Substitutions in a minibinder against a cyanobacterial DNA polymerase subunit beta

The target is a cyanobacterial protein annotated as DNA polymerase subunit beta, possibly a single domain of it. The binder is a helical protein of 89 residues. All structures and binding effects here are computed estimates that only experiments could confirm.

Target sequence: MEEQVGLTQVASTQSVDEILQERLGVDRSTISGLCERFGIVEMGLFGSVLREDFRVAGDAPSDVDVLVEFGPEHRMTWQSWQELNGALSELFGRRVDVVQKQLLENPYRRSNILKTHRVIYG

Starting binder sequence: MKKEELEEALEILERIIKEARKYSEYFQSLLVLRQMLSDLLRNEDPDEEEAEDILEAIREAKEMWSEIDPELGELFDELERVYEKYENQ

In silico complex, binder last:
């Protein structure tokens, strides 16, 4: 459940490209290659990575929240799920919380994520 | 016959998901497992690799969740037992 009714809700003024480069140290070509490998047709960022309260470094760096959508022919296996989580964590250099758009059940969380997310692939 | 065990396993997993909502760690993996079980229930000709993949997932989730919440570990024990009845038929 989303417990971060934050003390700061201030969105970052950075562009998506600035967030990717400056906060995460990743580029779009690497993201595109990963998405193609795993059958992802759309990936977006949401949560604190898009806000001023994102902790880039230190004792407790913030997790990165990603929203993914798989293609209609995609079949998830347990191994491929674990591989995706590992690849994203390695790519972003921190814990990544992978949320599937098709599996969002809580209507308040779903509405907030869809309203605020920023597409990085697709 | 086989569908009854899968339906029971899915019911147990729904109970696990309901109790696990208060934990953020590994919760998305439970949703993946639910989707895999649901897909298996709908599949009229499941292959053996799909069924074995799900059993591995249940056992890995049990190990993780038993350390987080022993009551959830007990629900995973039940899930594993019911699912093994399906796979052993």
């Amino acid at each position: 459940m989303e417990e971060q009714v934050g003390l700061t809700q201030v969105a970052s003024t950075q562009s998506v490209d600035e967030i990717l480069q400056e906060r995460l140290g990743v580029d779009r070509s690497t993201i595109s290659g990963l998405c193609e490998r795993f059958g992802i047709v759309e990936m977006g960022l949401f949560g604190s990575v898009l806000r001023e309260d994102f902790r880039v470094a230190g004792d407790a760096p913030s997790d990165v929240d990603v929203l993914v959508e798989f293609g209609p022919e995609h079949r998830m296996t347990w191994q491929s799920w674990q591989e995706l989580n590992g690849a994203l964590s390695e790519l972003f250099g921190r814990r990544v919380d992978v949320v599937q758009k098709q599996l969002l059940e809580n209507p308040y969380r779903r509405s907030n994520i869809l309203k605020t997310h920023r597409v990085i692939y697709g | 016959m086989k569908k009854e065990e899968l339906e029971e396993a899915l019911e147990i997993l729904e109970r696990i998901i309901k109790e696990a909502r208060k934990y953020s760690e590994y919760f998305q993996s439970l949703l993946v497992l639910r989707q895999m079980l649901s897909d298996l229930l709908r599949n009229e000709d499941p292959d053996e690799e799909e069924a074995e993949d799900i059993l591995e997932a249940i056992r890995e989730a049990k190990e993780m969740w038993s350390e987080i919440d022993p009551e959830l570990g007990e629900l995973f024990d039940e899930l594993e037992r019911v699912y093994e009845k399906y796979e052993n038929q």

The site includes a target loop (R75, M76, T77), a helix carrying W78 and W81, a strand from D97 to Q100, and the nearby L103, E105 and R109. The binder faces it mainly with its second and third helices. Each design below is made from the running best and compared with it, beginning with the starting binder.

If the binder is edited by L31A and D53I, it is predicted to bind much less strongly. In the starting binder, L31 on helix 2 rests against target L103, while D53 on helix 3 lies against target W78 and hydrogen bonds to its backbone. Alanine shortens the first contact and isoleucine cannot make that bond. The model finds no reliable placement, and either loss could be responsible.

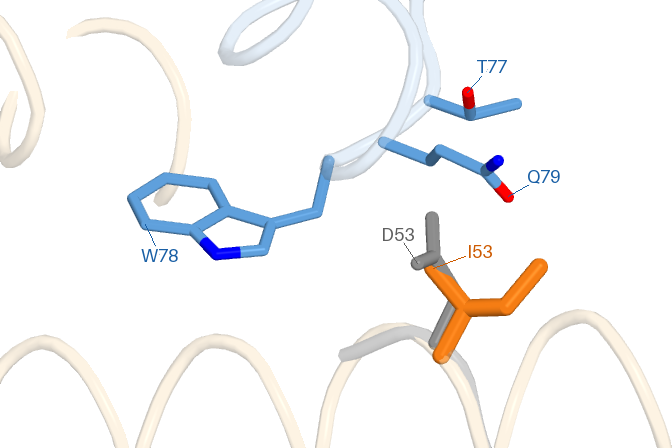
D53I near target T77, W78 and Q79, overlaid on the earlier pose, with the old side chain gray, the new one orange and target residues blue. The close-ups each come from a single predicted structure, whose polar contacts are dashed; a bond that most other predictions lack is treated as absent in the text.

Following S29M and D53M, the complex shows greatly impaired predicted binding. Binder S29, on helix 2, touches target W78 and hydrogen bonds to target W81. Methionines replace two short polar groups with longer, greasy chains, probably giving up the bonds at both positions, and the binding mode becomes uncertain.

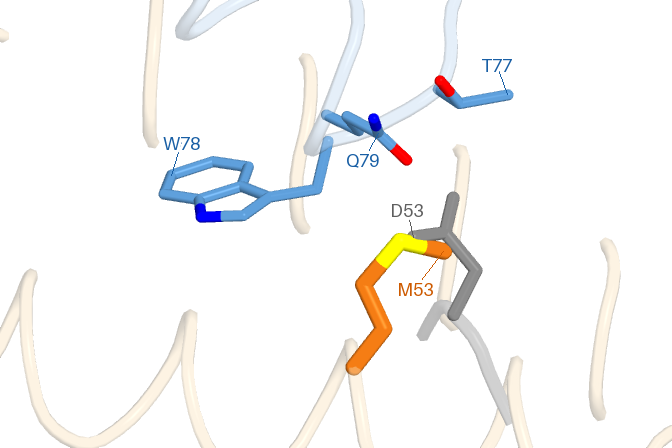
D53M beside target T77, W78 and Q79.

In this model, D53H with E60Q appears to leave the binder far worse at binding. Binder E60, further along helix 3, hydrogen bonds to target W78. Both new residues are polar, but neither is negatively charged, and no convincing complex forms. Polarity alone may be insufficient around this tryptophan.

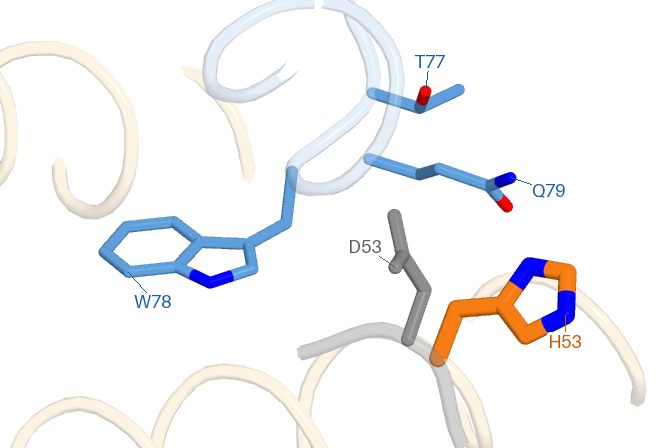
D53H with target T77, W78 and Q79.

The R34Y and E60L variant is predicted to be strongly affinity-reducing. Binder R34, on helix 2, forms a salt bridge with target E105. Tyrosine lacks the charge for that pairing, and leucine cannot take over E60's hydrogen bond to W78. The binder has no dependable pose.

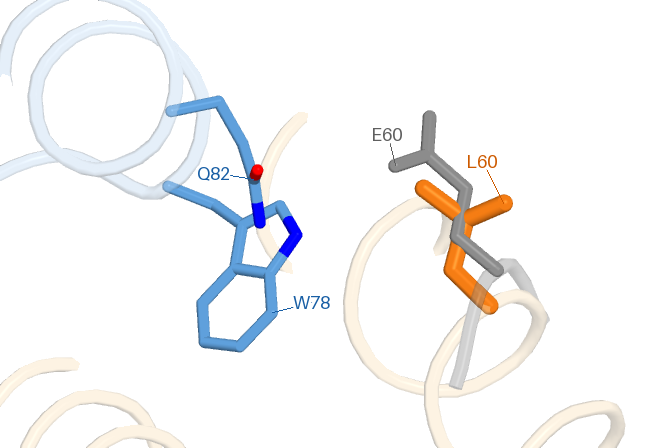
E60L near target W78 and Q82.

Modeling suggests that, upon R34V and Q35M, the binder loses much of its affinity. Valine removes the charge that pairs with target E105, while methionine replaces a helix 2 glutamine that only grazes target L103. Docking is again uncertain. The salt bridge is the more obvious loss, though it is not tested alone.

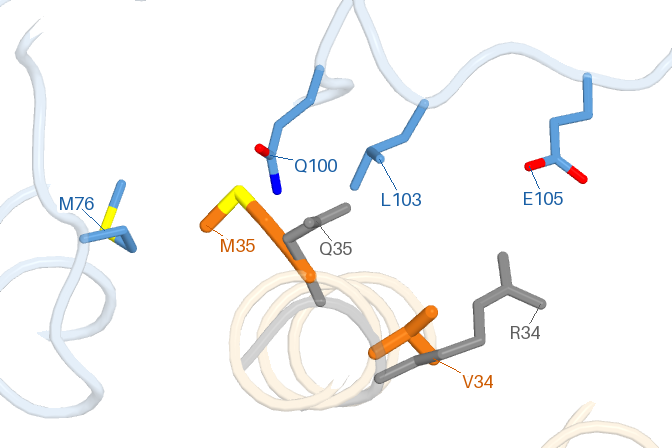
Q35M and R34V among target M76, Q100, L103 and E105.

For E25D, D53N, A57Q and E60G together, the computed verdict is highly detrimental. Binder E25 sits in a loop and just brushes target R95, but the other positions all meet target W78. Glutamine may crowd the indole where A57 fits against it, glycine removes E60's bonding group, and asparagine neutralizes position 53. No trustworthy pose emerges.

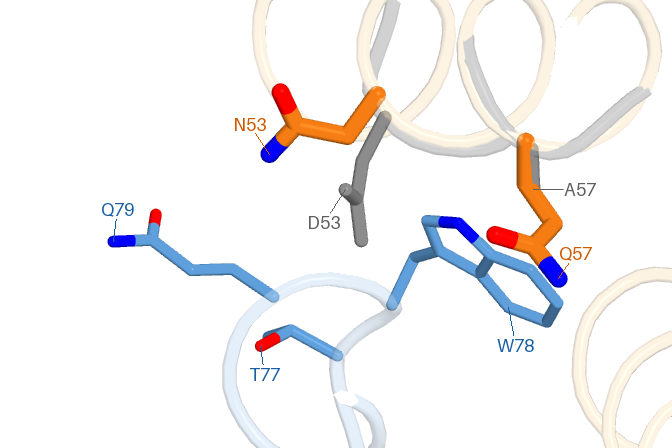
D53N and A57Q, overlaid on the earlier pose, beside target T77, W78 and Q79.

If the binder receives L31F and R34Y, it is expected to bind far more weakly. Phenylalanine stays hydrophobic but is bulkier than the leucine against target L103, and tyrosine again forfeits the charge facing E105. The model cannot place this variant with confidence, so the starting binder remains the running best.

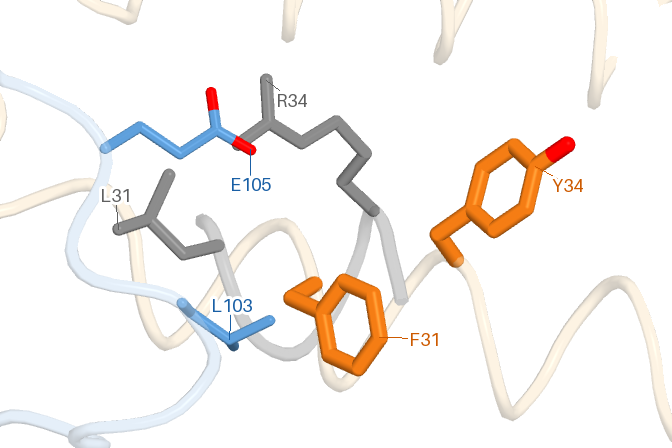
L31F and R34Y facing target L103 and E105.

Following R21E and D39Q, the complex shows improved predicted binding. Binder R21, on helix 1, gives up a salt bridge with target E105, and the glutamate finds no lasting partner. On helix 2, D39 has no stable contact, whereas Q39 lightly touches target R75 and M76. These contacts do not explain the gain, but they suggest that R21's bridge is dispensable with R34 present. This design becomes the running best.

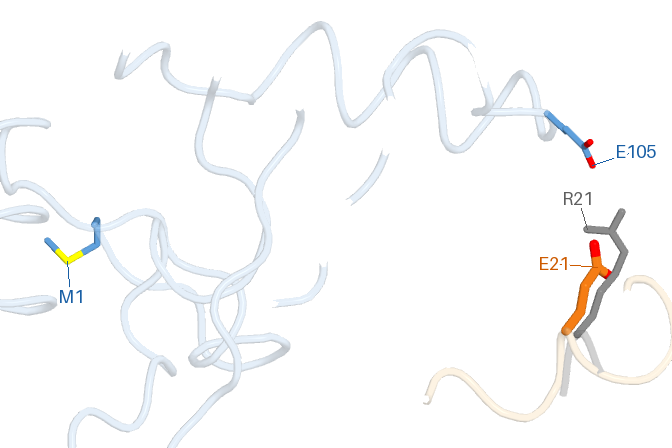
R21E with target M1 and E105.

In this model, E25Q with D53N appears to leave the binder worse at binding. Position 25 still only skims target R95. Asparagine at 53, although close to aspartate in shape, loses both the backbone hydrogen bond and the packing with target W78, and binder V32 also loses touch with W78. This points to a need for the carboxylate, a strong acceptor for backbone NH groups near the start of a helix, although E25Q may contribute. The pair is dropped.

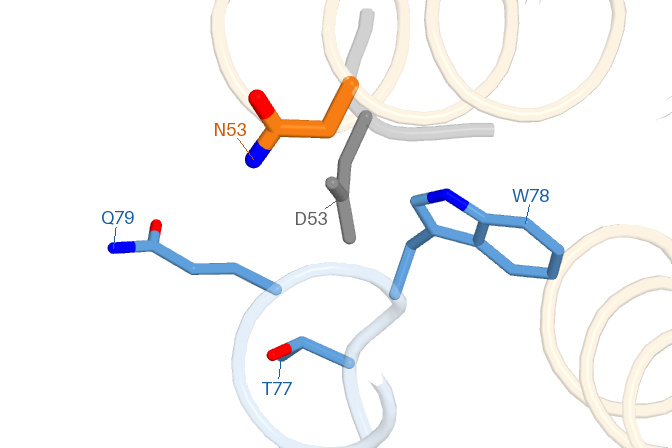
D53N next to target T77, W78 and Q79.

The M36W and E50Y variant is a strongly affinity-reducing change in the prediction. In the running best, M36 on helix 2 lies against target T77 and W78, and E50 on helix 3 pairs with target R75. Tryptophan may be too large for the first space, and tyrosine cancels the charge pairing. The complex has no well-defined arrangement.

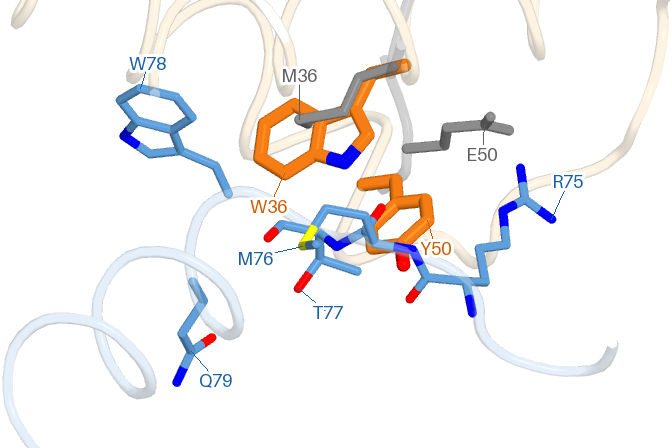
M36W and E50Y, overlaid on the earlier pose, near target R75, M76, T77, W78 and Q79.

Modeling suggests that, upon N43E and A57G, the binder gains affinity. Binder N43, in the loop between helices 2 and 3, has no persistent contact, but E43 forms a salt bridge with target R75. G57 touches target W78 only lightly, where alanine packs against it. Meanwhile binder L33 reaches W78, M36 reaches target M76, and D53 adds a hydrogen bond to the backbone of target Q79. The new charge pair, extra room for the indole, or both may let the binder settle closer. Both substitutions join the running best.

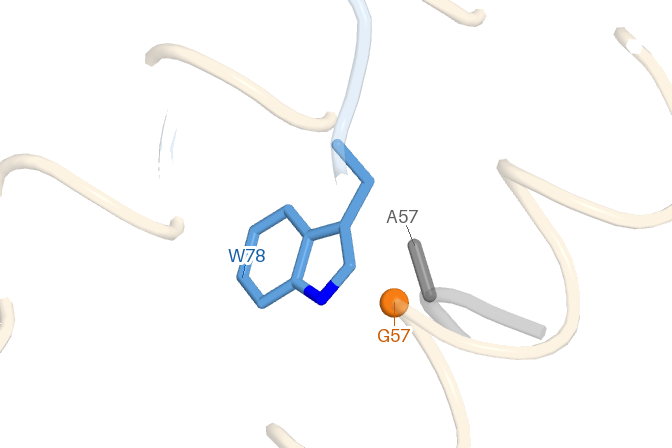
A57G beside target W78.

For L31R, Q35W, E43K and D53L, the computed verdict is severely detrimental. Arginine puts a charge against hydrophobic target L103, and tryptophan displaces a glutamine that now hydrogen bonds to target Q100. Lysine sets a positive charge opposite target R75, and leucine cannot bond to the backbone of W78 and Q79. No credible pose remains, and the blame cannot be divided.

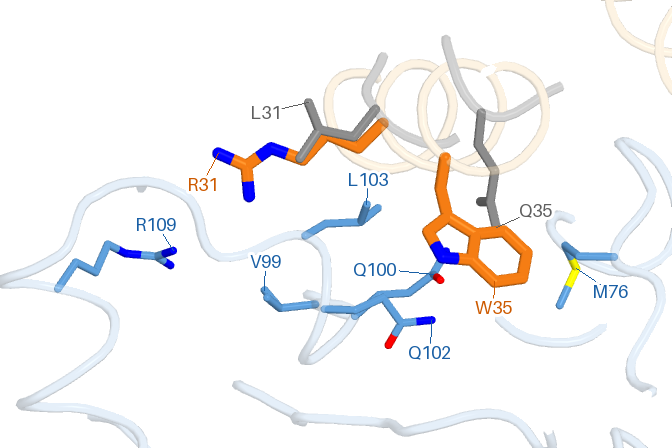
Q35W and L31R among target M76, V99, Q100, L103 and R109.

If the binder is edited by Q28E and M36L, it is predicted to bind more strongly. At the start of helix 2, E28 keeps glutamine's packing on target W81 and V99 and adds a salt bridge with target R109. L36 covers target M76, T77 and W78 as methionine does, with a less flexible chain. Binder L31 loses its contact with L103, but the added charge pair or the stiffer side chain may compensate. This is the new running best.

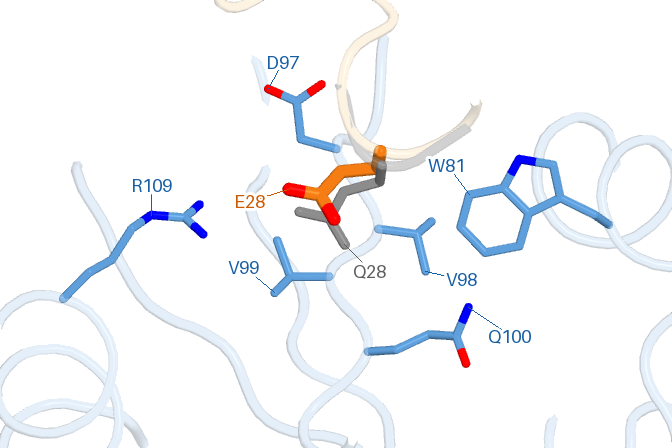
Q28E with target W81, V99, Q100 and R109.

Following E14K, Y23L, F27Y and S29N, the complex shows improved binding in the model. Binder positions 14 and 23 on helix 1, and 27 in the following loop, make no sustained target contact before or after. N29 still rests on target W78 but lacks serine's hydrogen bond to W81, and E28's bridge to R109 disappears. However, the unchanged binder Y26 now lies against target D97 and V98 and hydrogen bonds to the V98 backbone. The substitutions may act indirectly by repositioning this loop, and all are carried forward.

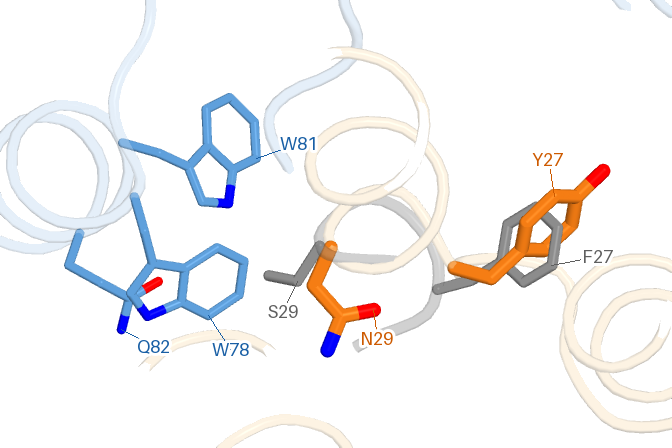
S29N and F27Y near target W78, W81 and Q82.

In this model, L31Q with V32L appears to leave the binder much worse at binding. Binder L31, back against target L103 in the running best, gives way to a glutamine that also touches it. L32 meets target M76, W78 and W81, as valine does. Binder E25 and E28 gain salt bridges to target R109, and E21 a hydrogen bond to target N106, yet Y26 loses its hold on V98 and V99. A larger or more polar residue in this hydrophobic patch may shift the binder off the strand, at a cost the new polar contacts do not repay.

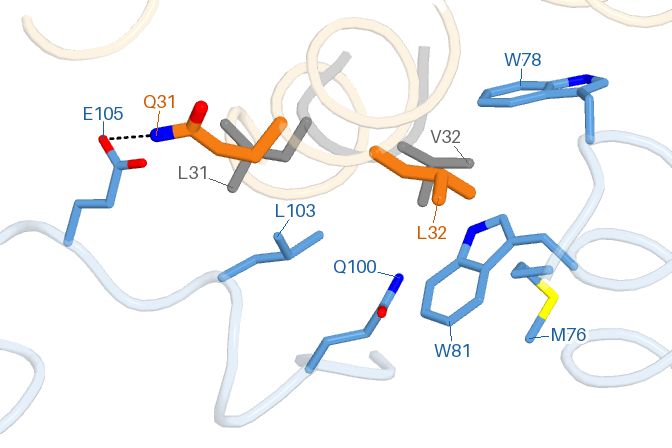
V32L and L31Q against target M76, W78, W81 and L103.

The L36Y and E60R variant is expected to reduce affinity sharply. Tyrosine puts a ring where leucine fits against target M76, T77 and W78, recalling the earlier tryptophan. Arginine reverses the charge of E60, which both hydrogen bonds to W78 and lies against it. Either could explain why the binder finds no settled position.

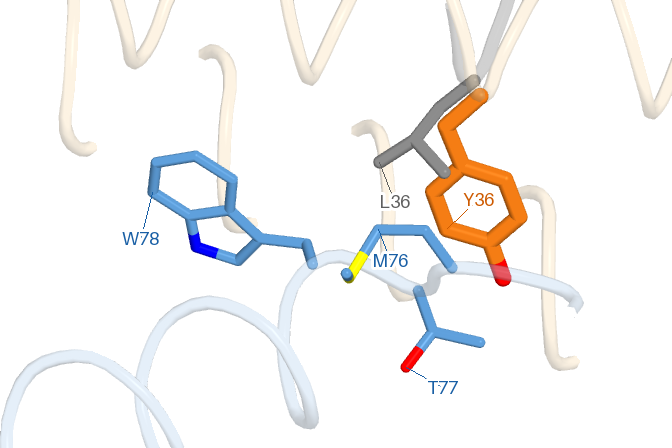
L36Y beside target M76, T77 and W78.

Modeling suggests that, upon V32Y and D53Y, the binder loses a great deal of affinity. Y32 retains valine's partners and adds hydrogen bonds to the target T77 backbone and to S80, while binder Q35 and E50 gain packing on target L103 and T77. But Y53 only grazes W78 and Q79, with none of aspartate's backbone bonds. Binder Y26 also slips from V98 and V99, and E60 stops packing on W78. The new contacts seem a poor exchange for those lost.

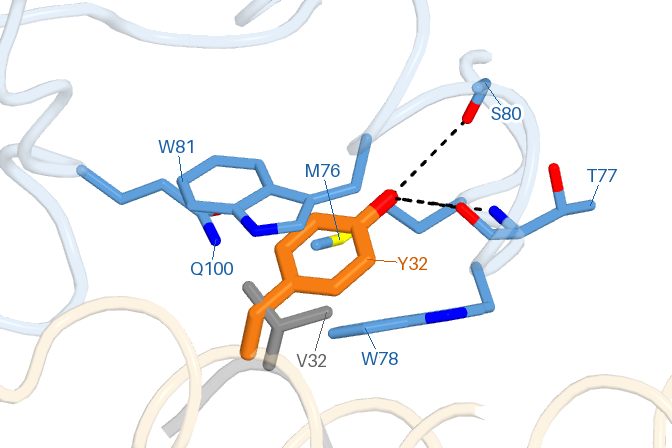
V32Y among target M76, T77, W78, S80 and W81.

For E28M and E43V, the computed verdict is strongly detrimental. Binder E28 lies on target W81 and V99 and, in the running best, hydrogen bonds to the Q100 backbone. Methionine could supply the packing but hardly that bond, and valine removes the salt bridge to target R75. The model cannot dock this variant reliably, and it is set aside.

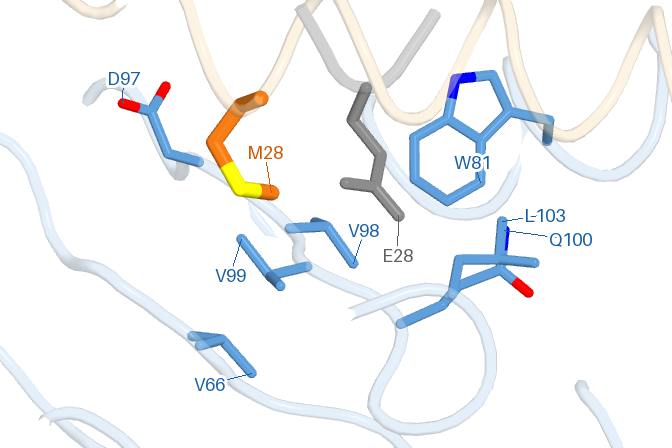
E28M, overlaid on the earlier pose, near target W81, V99 and Q100.

The best design overall carries E14K, R21E, Y23L, F27Y, Q28E, S29N, M36L, D39Q, N43E and A57G. It is predicted to bind far better than the starting binder, with a confidently modeled interface.

Final binder sequence: MKKEELEEALEILKRIIKEAEKLSEYYENLLVLRQLLSQLLREEDPDEEEAEDILEGIREAKEMWSEIDPELGELFDELERVYEKYENQ

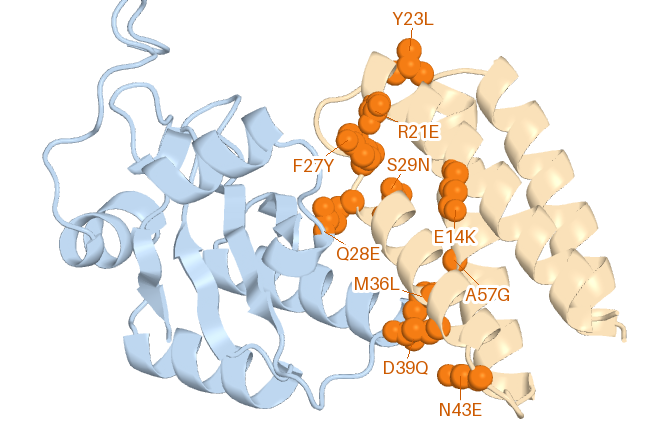
The whole final complex, with the target pale blue, the binder pale orange and side chains that differ from the start as orange spheres.

The predictions favor a binder that closely surrounds target W78. Binder N29, V32, L33 and L36 pack against it from helix 2, with V32 and L36 also covering target M76. From helix 3, D53 bonds to the backbone of W78 and Q79 and E60 bonds to W78, with a small residue between them at 57. Aspartate at 53 has the most consistent support, since every design replacing it fares worse, though always alongside other substitutions.

Around this center, the model favors acidic binder residues at 43 and 50 for target R75, arginine at 34 for E105, leucine at 31 for L103, and glutamine at 35 for Q100. Along the target strand, it favors Y26 and E28, which combine packing with backbone hydrogen bonds. It disfavors designs that put aromatic bulk at 32 or 36, replace L31, strip the charge from 34, 43, 50, 53 or 60, or gain new contacts while pulling Y26 off the strand. Because every design combines substitutions, these preferences are inferences from the overall pattern.